An isoleucine ends the sequence of the target, elongation factor 1-beta from Thermococcus kodakarensis, and offered a binder both a hydrophobic side chain and a polar backbone. The binder was an antibody Fv. Its structures and all effects on binding were plausible estimates from computation, and none was measured.

Target sequence: MSDYNLVGVIKVMPTDPDVNLDELEEKLKAVIPEKYGLAKVEREPIAFGLVALKFYVLGRDEEGYSFDEVADIFRQVENVESAEVETVSRI

Starting design: VH: EVQLVESGGGLVQPGGSLRLSCATSGFTFEDSRDSWVRQAPGKGLVWIGEVKELFDIENYTPSLKDQFTISRDNAKNTLYLQMNSLRAEDTAVYYCTREPVLPLEKDLEKEHYWGQGTLVTVSS VL: DIQMTQSPSSLSASVGDRVTITCRASQDGRTYDNWYQQKPGKAPKLLIYYFPILQSGVPSRFSGSGSGTDFTFTISSLQPEDIATYYCQQLGYRPRTFGQGTKLEIK

A model of the two together, with the target as the first chain:
Amino acid sequence: MSDYNLVGVIKVMPTDPDVNLDELEEKLKAVIPEKYGLAKVEREPIAFGLVALKFYVLGRDEEGYSFDEVADIFRQVENVESAEVETVSRI
Amino acid sequence: EVQLVESGGGLVQPGGSLRLSCATSGFTFEDSRDSWVRQAPGKGLVWIGEVKELFDIENYTPSLKDQFTISRDNAKNTLYLQMNSLRAEDTAVYYCTREPVLPLEKDLEKEHYWGQGTLVTVSS
Amino acid sequence: DIQMTQSPSSLSASVGDRVTITCRASQDGRTYDNWYQQKPGKAPKLLIYYFPILQSGVPSRFSGSGSGTDFTFTISSLQPEDIATYYCQQLGYRPRTFGQGTKLEIK
């Protein structure tokens, strides 16, 4: 469980600036499949009060792990405009 | 120029403590894996542990984790190894290492950095 | 912890010989490894990263291969400057253990 070798950064855009980011962050954490880890979540100001959430999701370089799968799950959550895998890094 | 320079080695009595420093200079990245490795005279390499501070991750060789602590001070550009309850078998040259954490498409092009080592001798 | 069993522990060969050093990981299927060269009094030098990637400036006579738990390091034509001790290091799981080393001498 603690021996992950990949981190995927998933950038989530809320639907509008008035979205409660604390609530959105908690909803997104709750839908990450159990086999993945989560290193941190960062907030990135974009423009006009809109703030992106960047999820640093942990996985392994092996069959059964897909950061695109997690991004797809995130896209189905209310108040998510978009969710994309921004980078994947070997840790 | 990128450099890692260890310091703080020397003679210490059994049961003592010592903190090693690894000065880091010339690096343009903050996402890194920073590690310590040791080598007893005439012996092989032993991985001590690592920190990936941006991810709040540390890992240690289990038999060493109660004795050694790795930390990083970004304001001083210095990596540390705190060593406690030292014994004769801890006599070794201690190396610090650094490698960047990069996107996969650039991972195979990254550089790996080693310091020159600092000698710790544990003896009465 | 993954144990890396490196063999042979020492080796003597002639200039021009093909030299092969092996590492076996104690657990199957997931080990990636580095290979290092260490000359007396010097820090280890990384030759092969995350097999089979040669580091910048490393001569092409050095190569790595492997599958499962078995990894090999090859010098295709031994040169006098290759006198050193060689180490493998597994990267698949923590702790990132090293092999015991192979001392290479030239006759």
């Amino acid at each position: 469980m603690s021996d992950y070798n990949l981190v995927g950064v998933i950038k989530v855009m809320p639907t509008d600036p008035d979205v409660n980011l604390d609530e959105l962050e908690e909803k997104l954490k709750a839908v990450i499949p159990e086999k993945y880890g989560l290193a941190k979540v960062e907030r990135e100001p974009i423009a006009f009060g809109l703030v992106a959430l960047k999820f640093y999701v942990l996985g392994r370089d092996e069959e059964g792990y897909s950061f695109d799968e997690v991004a797809d799950i995130f896209r189905q959550v209310e108040n998510v405009e978009s969710a994309e895998v921004e980078t994947v890094s070997r840790i | 120029e990128v450099q890692l320079v260890e310091s703080g080695g020397g003679l210490v009595q059994p049961g003592g403590s010592l903190r090693l420093s690894c000065a880091t200079s010339g690096f343009t990245f903050e996402d890194s894996r920073d590690s310590w490795v040791r080598q007893a005279p005439g012996k092989g390499l032993v991985w001590i542990g690592e920190v990936k501070e941006l991810f709040d991750i540390e890992n240690y060789t289990p038999s060493l984790k109660d004795q050694f602590t790795i930390s990083r001070d970004n304001a001083k550009n210095t990596l540390y190894l705190q060593m406690n309850s030292l014994r004769a078998e801890d006599t070794a040259v201690y190396y610090c290492t650094r490698e960047p954490v990069l996107p996969l498409e650039k991972d195979l092009e990254k550089e790996h950095y080693w310091g020159q080592g600092t000698l710790v001798t544990v003896s009465s | 912890d993954i144990q890396m069993t490196q063999s042979p522990s020492s080796l003597s060969a002639s200039v021009g010989d093909r030299v092969t050093i092996t590492c076996r990981a104690s657990q199957d299927g997931r080990t990636y490894d580095n290979w290092y060269q260490q000359k007396p009094g010097k820090a280890p030098k990384l030759l092969i990263y995350y097999f089979p990637i040669l580091q910048s400036g490393v001569p092409s006579r050095f190569s790595g291969s492997g599958s499962g738990t078995d990894f090999t390091f090859t010098i295709s034509s031994l040169q006098p400057e290759d006198i050193a001790t060689y180490y493998c290091q597994q990267l698949g799981y923590r702790p990132r253990t090293f092999g015991q080393g192979t001392k290479l001498e030239i006759k």

Numbering is sequential along each chain. Binder residues are marked VH or VL, and unmarked residues are the target's.

In the starting model, that isoleucine, I91, lay against VH R33, VH K52 and VH F55. CDR-H3 ran along the neighboring strand at V88 to R90, while CDR-L3 reached D3 and R60.

## Trial 1: VL 92

VL G92Y ranked about level with the starting design and was not retained. Where the CDR-L3 glycine had only grazed D3 and R60, tyrosine hydrogen-bonded to E62 and the D61 backbone, and CDR-L1 also engaged D61. However, VL Y93 lost its packing against D3 and R60, and VH D107 its packing against R90, perhaps cancelling the gains.

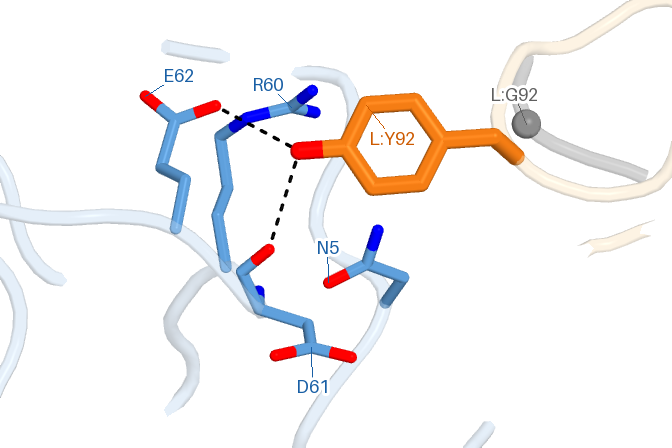
VL G92Y near N5, R60, D61 and E62, with the old side chain gray, the new one orange and target residues blue. Here and below, any dashes link polar atoms that lie close in one sampled model; some don't hold up in repeat predictions, and the text doesn't count them.

## Trial 2: VH 103

VH P103V was strongly disfavored by the calculation, which could not place the variant reliably. This CDR-H3 proline hardly met V88 and S89, so direct contacts did not explain the result. Its ring may have shaped the loop for its neighbors' backbone hydrogen bonds.

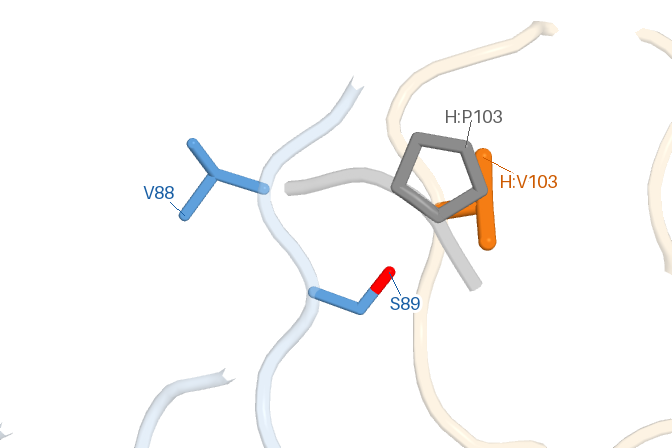
VH P103V beside V88 and S89, overlaid on the earlier pose.

## Trial 3: VH 55 and 103, VL 50 and 93

VH F55W + VH P103I + VL Y50W + VL Y93N ranked far worse, with no dependable binding mode. The mutations enlarged the ring lying on V7, A39, Y56 and I91, removed the proline, and replaced tyrosines contacting R90, D3 and R60. Their effects could not be separated.

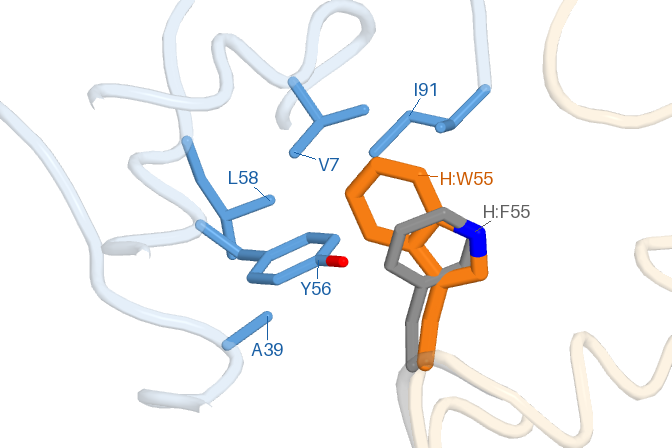
VH F55W among V7, A39, Y56, L58 and I91, overlaid on the earlier pose.

## Trial 4: VH 102

VH L102G was predicted to diminish binding, and its placement was uncertain. The leucine had hydrogen-bonded to S89 through its backbone. Glycine could do the same in principle, but its flexibility may have loosened CDR-H3.

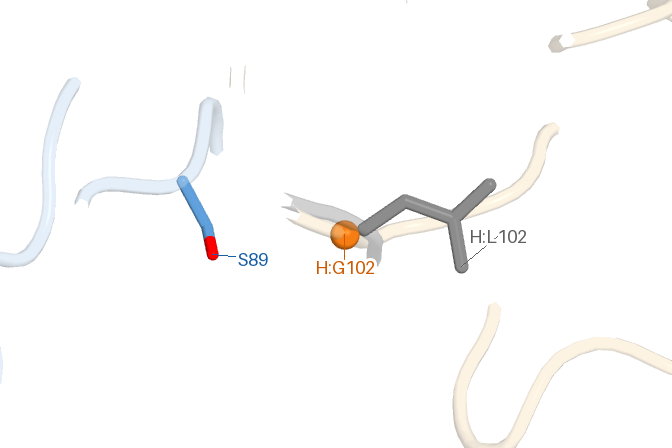
VH L102G beside S89.

## Trial 5: VH 102

VH L102N was computed to be highly unfavorable, again without a reliable pose. Asparagine is close to leucine in size but polar. Together with the glycine result, this suggested that a hydrophobic side chain helped position the backbone against S89.

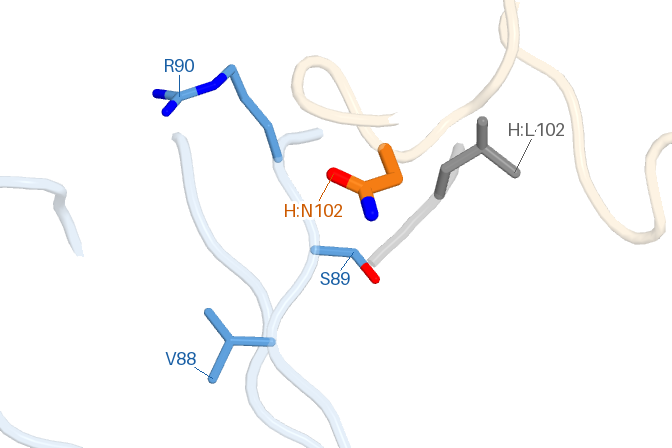
VH L102N near V88, S89 and R90, overlaid on the earlier pose.

## Trial 6: VH 54 and 101, VL 50 and 94

With VH L54W + VH V101T + VL Y50K + VL R94K, the modelled interface deteriorated severely and no clear pose emerged. The original residues had bonded to K40, brushed the terminal residues, contacted R90 and formed a salt bridge with D3, respectively. Lysine near R90 might have been repelled, but no mutation was isolated.

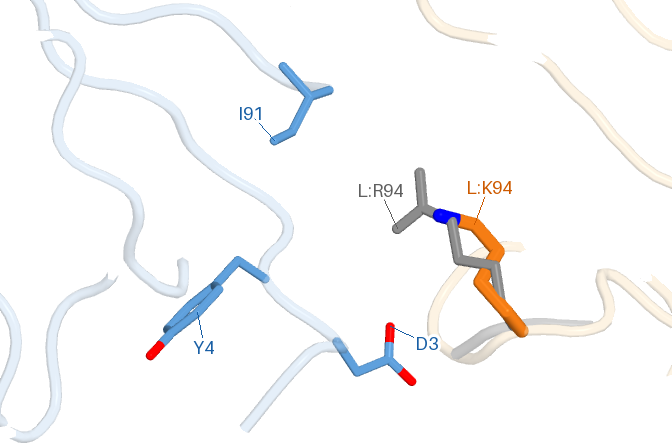
VL R94K near D3, Y4 and I91, overlaid on the earlier pose.

## Trial 7: VH 54, 103 and 104, VL 92

VH L54F + VH P103S + VH L104Y + VL G92D ranked worse, and the model was unsure of the pose. VH L104 had paired backbones with V88 and rested against V88 and R90. Changing it together with the proline could have disturbed that pairing, although the other mutations may also have contributed.

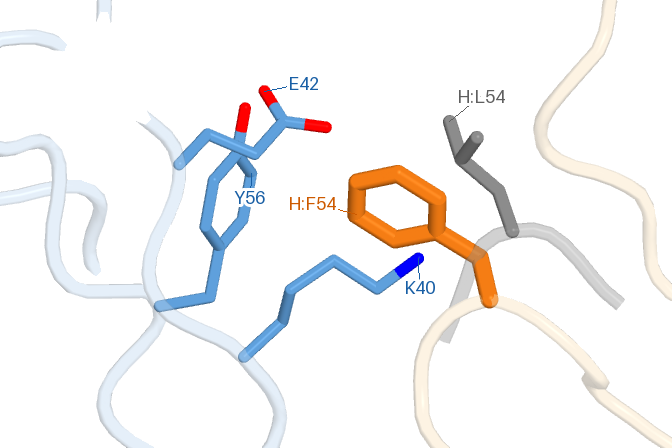
VH L54F near K40, E42 and Y56.

## Trial 8: VH 55, VL 31 and 94

VH F55L + VL T31D + VL R94N was favored by the calculation and became the best design so far. The smaller CDR-H2 leucine still covered V7, Y56 and I91, though not A39. VL N94 hydrogen-bonded to D3 through backbone and side chain, giving up arginine's salt bridge and its bonds to the Y4 and I91 backbones. VL 31 made no lasting contact either way. These contacts did not explain the gain, but showed that an aliphatic residue could serve the hydrophobic patch.

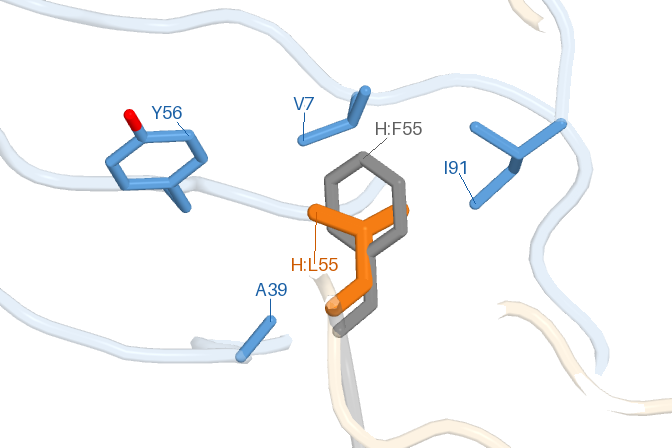
VH F55L among V7, A39, Y56 and I91.

## Trial 9: VL 92

VL G92Y, tried on this new background, was predicted to boost binding and was carried forward. Glycine had made a backbone hydrogen bond to R60. Tyrosine lay against N5, R60 and D61, bonded to N5 through its backbone, and hydrogen-bonded to E62 and the D61 backbone. VL Y32 engaged R90 and VH K52 bonded to the I91 backbone, while VL Y93 again lost its packing. The contrast with trial 1 suggested that the tyrosine's value depended on its surroundings.

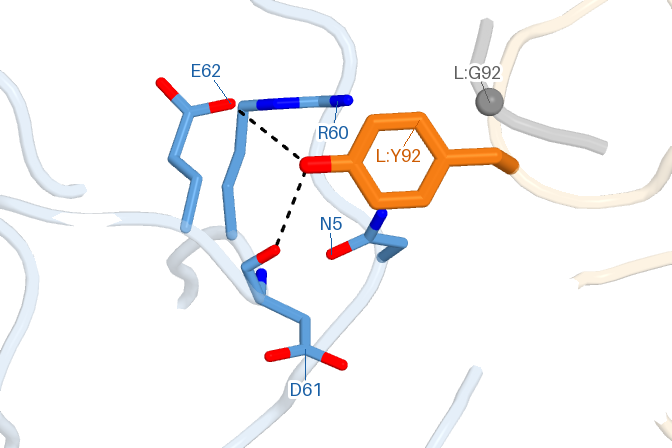
VL G92Y beside N5, R60, D61 and E62.

## Trial 10: VH 52 and 104, VL 92

VH K52L + VH L104H + VL Y92Q ranked far below the best design so far and could not be docked with confidence. It removed the lysine bonded to I91, the leucine lying along V88 to R90, and the ring against R60 and D61. Losing nonpolar surface at the latter two positions was one possible cause.

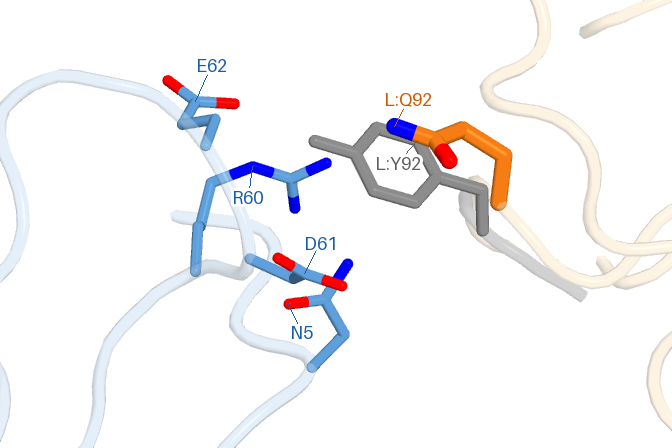
VL Y92Q near N5, R60, D61 and E62, overlaid on the earlier pose.

## Trial 11: VL 93

VL Y93S improved the modelled interface and was retained. This tyrosine had been left only skimming D3 and R60, whereas serine hydrogen-bonded to R60. VL R30 also gained a salt bridge with D61. A small hydroxyl side chain apparently suited this charged loop better than an underused ring.

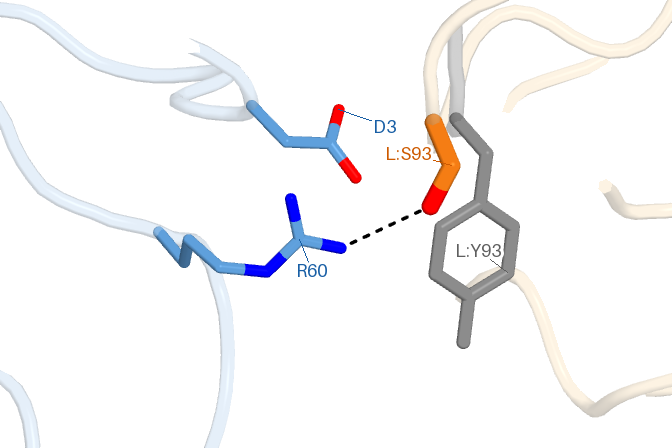
VL Y93S near D3 and R60.

## Trial 12: VH 52, 54, 58 and 101

VH K52I + VH L54S + VH E58T + VH V101I ranked better and was carried forward. Both new isoleucines rested against I91, one replacing lysine's contact and the other reaching where valine had scarcely touched. VH S54 kept the backbone bond to K40, VH 58 still had no steady contact, and VH L55 traded I91 for Y56. A more hydrophobic enclosure of I91 plausibly helped, though no mutation was tested alone.

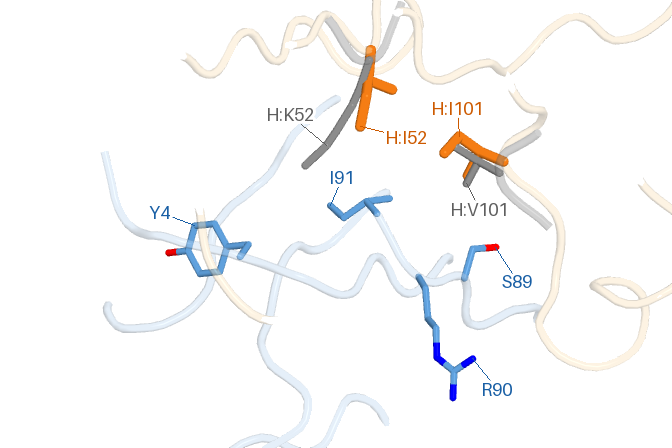
VH V101I and VH K52I near Y4, S89, R90 and I91.

## Trial 13: VL 92

VL Y92F left the ranking essentially unchanged, so tyrosine stayed. Phenylalanine kept the backbone bonds to N5 and R60 and the packing against R60 and D61, losing only the bond to the D61 backbone. The ring therefore seemed to matter more than its hydroxyl.

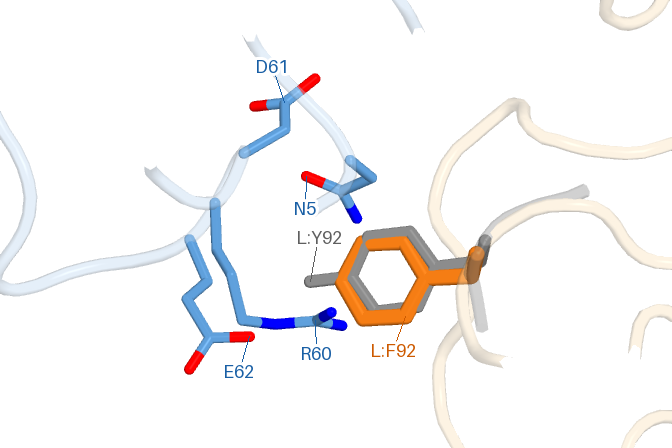
VL Y92F beside N5, R60, D61 and E62.

## Trial 14: VH 55, 101, 102 and 104

VH L55Y + VH I101M + VH L102R + VH L104Y was predicted to diminish binding sharply, leaving the pose unresolved. Branched hydrophobic residues at the V7 patch, at I91 and along the terminal strand all gave way to longer ones. Crowding or charge could have been responsible.

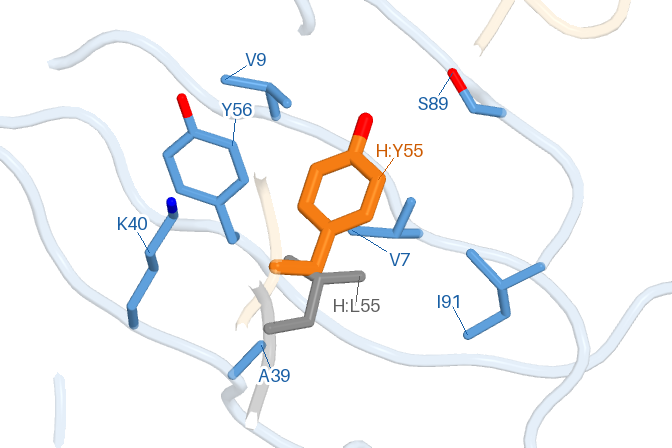
VH L55Y near V7, V9, A39, K40, Y56, S89 and I91, overlaid on the earlier pose.

## Trial 15: VH 55 and 107, VL 50

VH L55W + VH D107G + VL Y50W ranked far worse. The pose shifted, with VH W55 keeping V7 and A39 but exchanging Y56 for L58 and I91. Both VH 107 and VL 50 lost R90. VH I57 reached I91 and VL Y92 reached R90, but VH R33 and VH I52 lost contacts with I91, and VH S54 its bond to K40. The tryptophans' bulk may have displaced the binder.

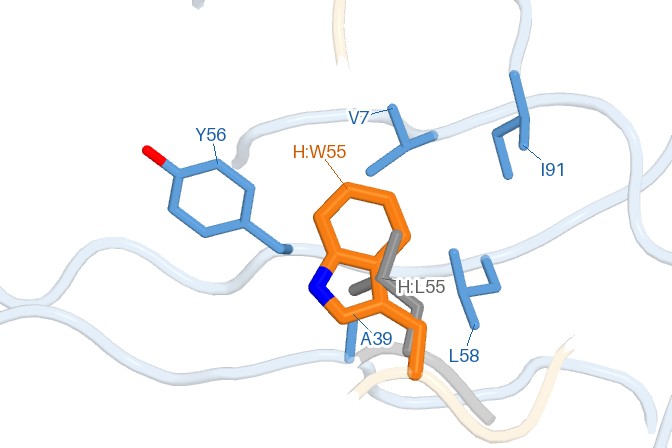
VH L55W near V7, A39, Y56, L58 and I91, with the old binder overlaid on the new pose.

## Trial 16: VH 107

VH D107Q was computed to be roughly neutral and was not adopted. Aspartate had formed a salt bridge with R90, which glutamine only brushed. That charge pair thus appeared dispensable, perhaps because other residues still covered R90.

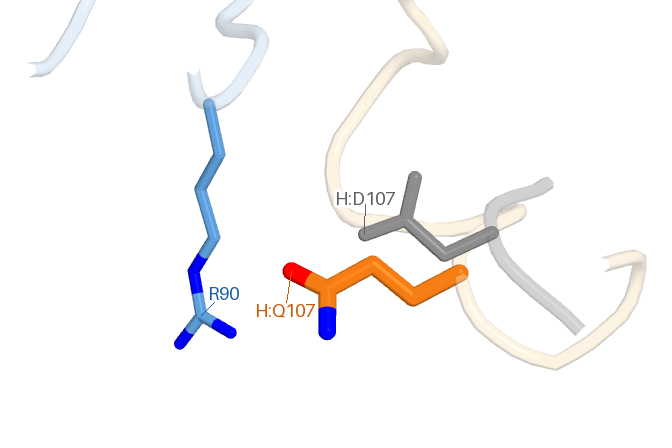
VH D107Q beside R90.

## Trial 17: VH 103, VL 30, 32 and 93

VH P103A + VL R30K + VL Y32L + VL S93T was heavily disfavored by the calculation. Alanine lost proline's contact with T87, and lysine touched D61 without arginine's salt bridge. Leucine kept R90 but lost tyrosine's contacts with N5 and D61, while threonine bonded to D3 instead of R60. VH I101 also released I91, VH D107 lost its salt bridge, and VL Y92 its backbone bond to R60. The losses were too widespread to assign to one mutation.

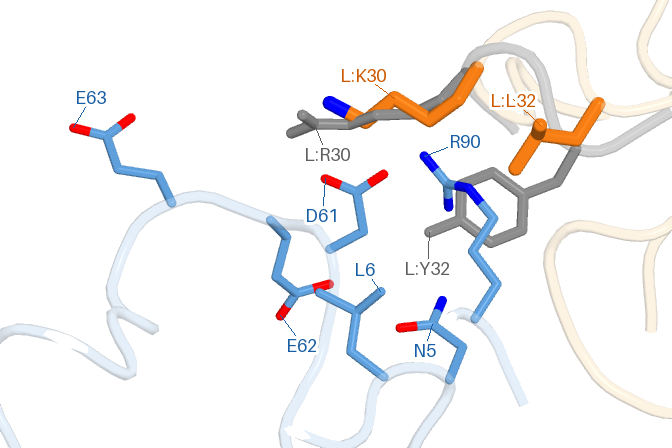
VL Y32L and VL R30K near N5, L6, D61, E62, E63 and R90.

## The final design and its target

The best design overall came from trial 12. It carried VH K52I + VH L54S + VH F55L + VH E58T + VH V101I + VL T31D + VL G92Y + VL Y93S + VL R94N, and ranked far better than the start, with a confidently predicted interface.

Final design: VH: EVQLVESGGGLVQPGGSLRLSCATSGFTFEDSRDSWVRQAPGKGLVWIGEVIESLDITNYTPSLKDQFTISRDNAKNTLYLQMNSLRAEDTAVYYCTREPILPLEKDLEKEHYWGQGTLVTVSS VL: DIQMTQSPSSLSASVGDRVTITCRASQDGRDYDNWYQQKPGKAPKLLIYYFPILQSGVPSRFSGSGSGTDFTFTISSLQPEDIATYYCQQLYSNPRTFGQGTKLEIK

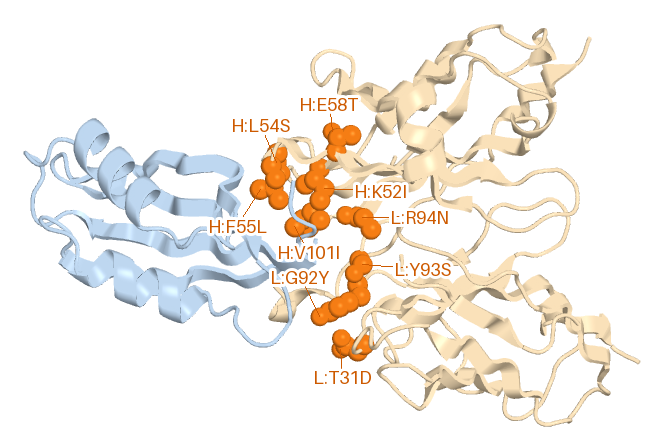
The final complex, with the target pale blue, the binder pale orange and side chains differing from the start as orange spheres.

The predictions favored enclosing I91 with aliphatic residues at VH 52 and VH 101, while VH R33 and VL R96 bonded to its backbone. Leucine at VH 55 suited the patch of V7, A39 and Y56. Along T87 to R90, they favored keeping VH L102, VH P103 and VH L104, with the leucines supplying backbone hydrogen bonds and VL Y50 also resting against R90.

At R60 and D61, the preferred arrangement was an aromatic ring at VL 92 and serine at VL 93, supported by VL R30 and VL Y32. Neutral asparagine at VL 94 sufficed for D3, and neither the VL 92 hydroxyl nor the VH 107 charge appeared essential.

The clearest changes to avoid were glycine or asparagine at VH 102 and valine in place of the VH 103 proline. Larger aromatics at VH 54, VH 55, VH 104 and VL 50 were also disfavored by the calculation, though only ever in combination with other mutations.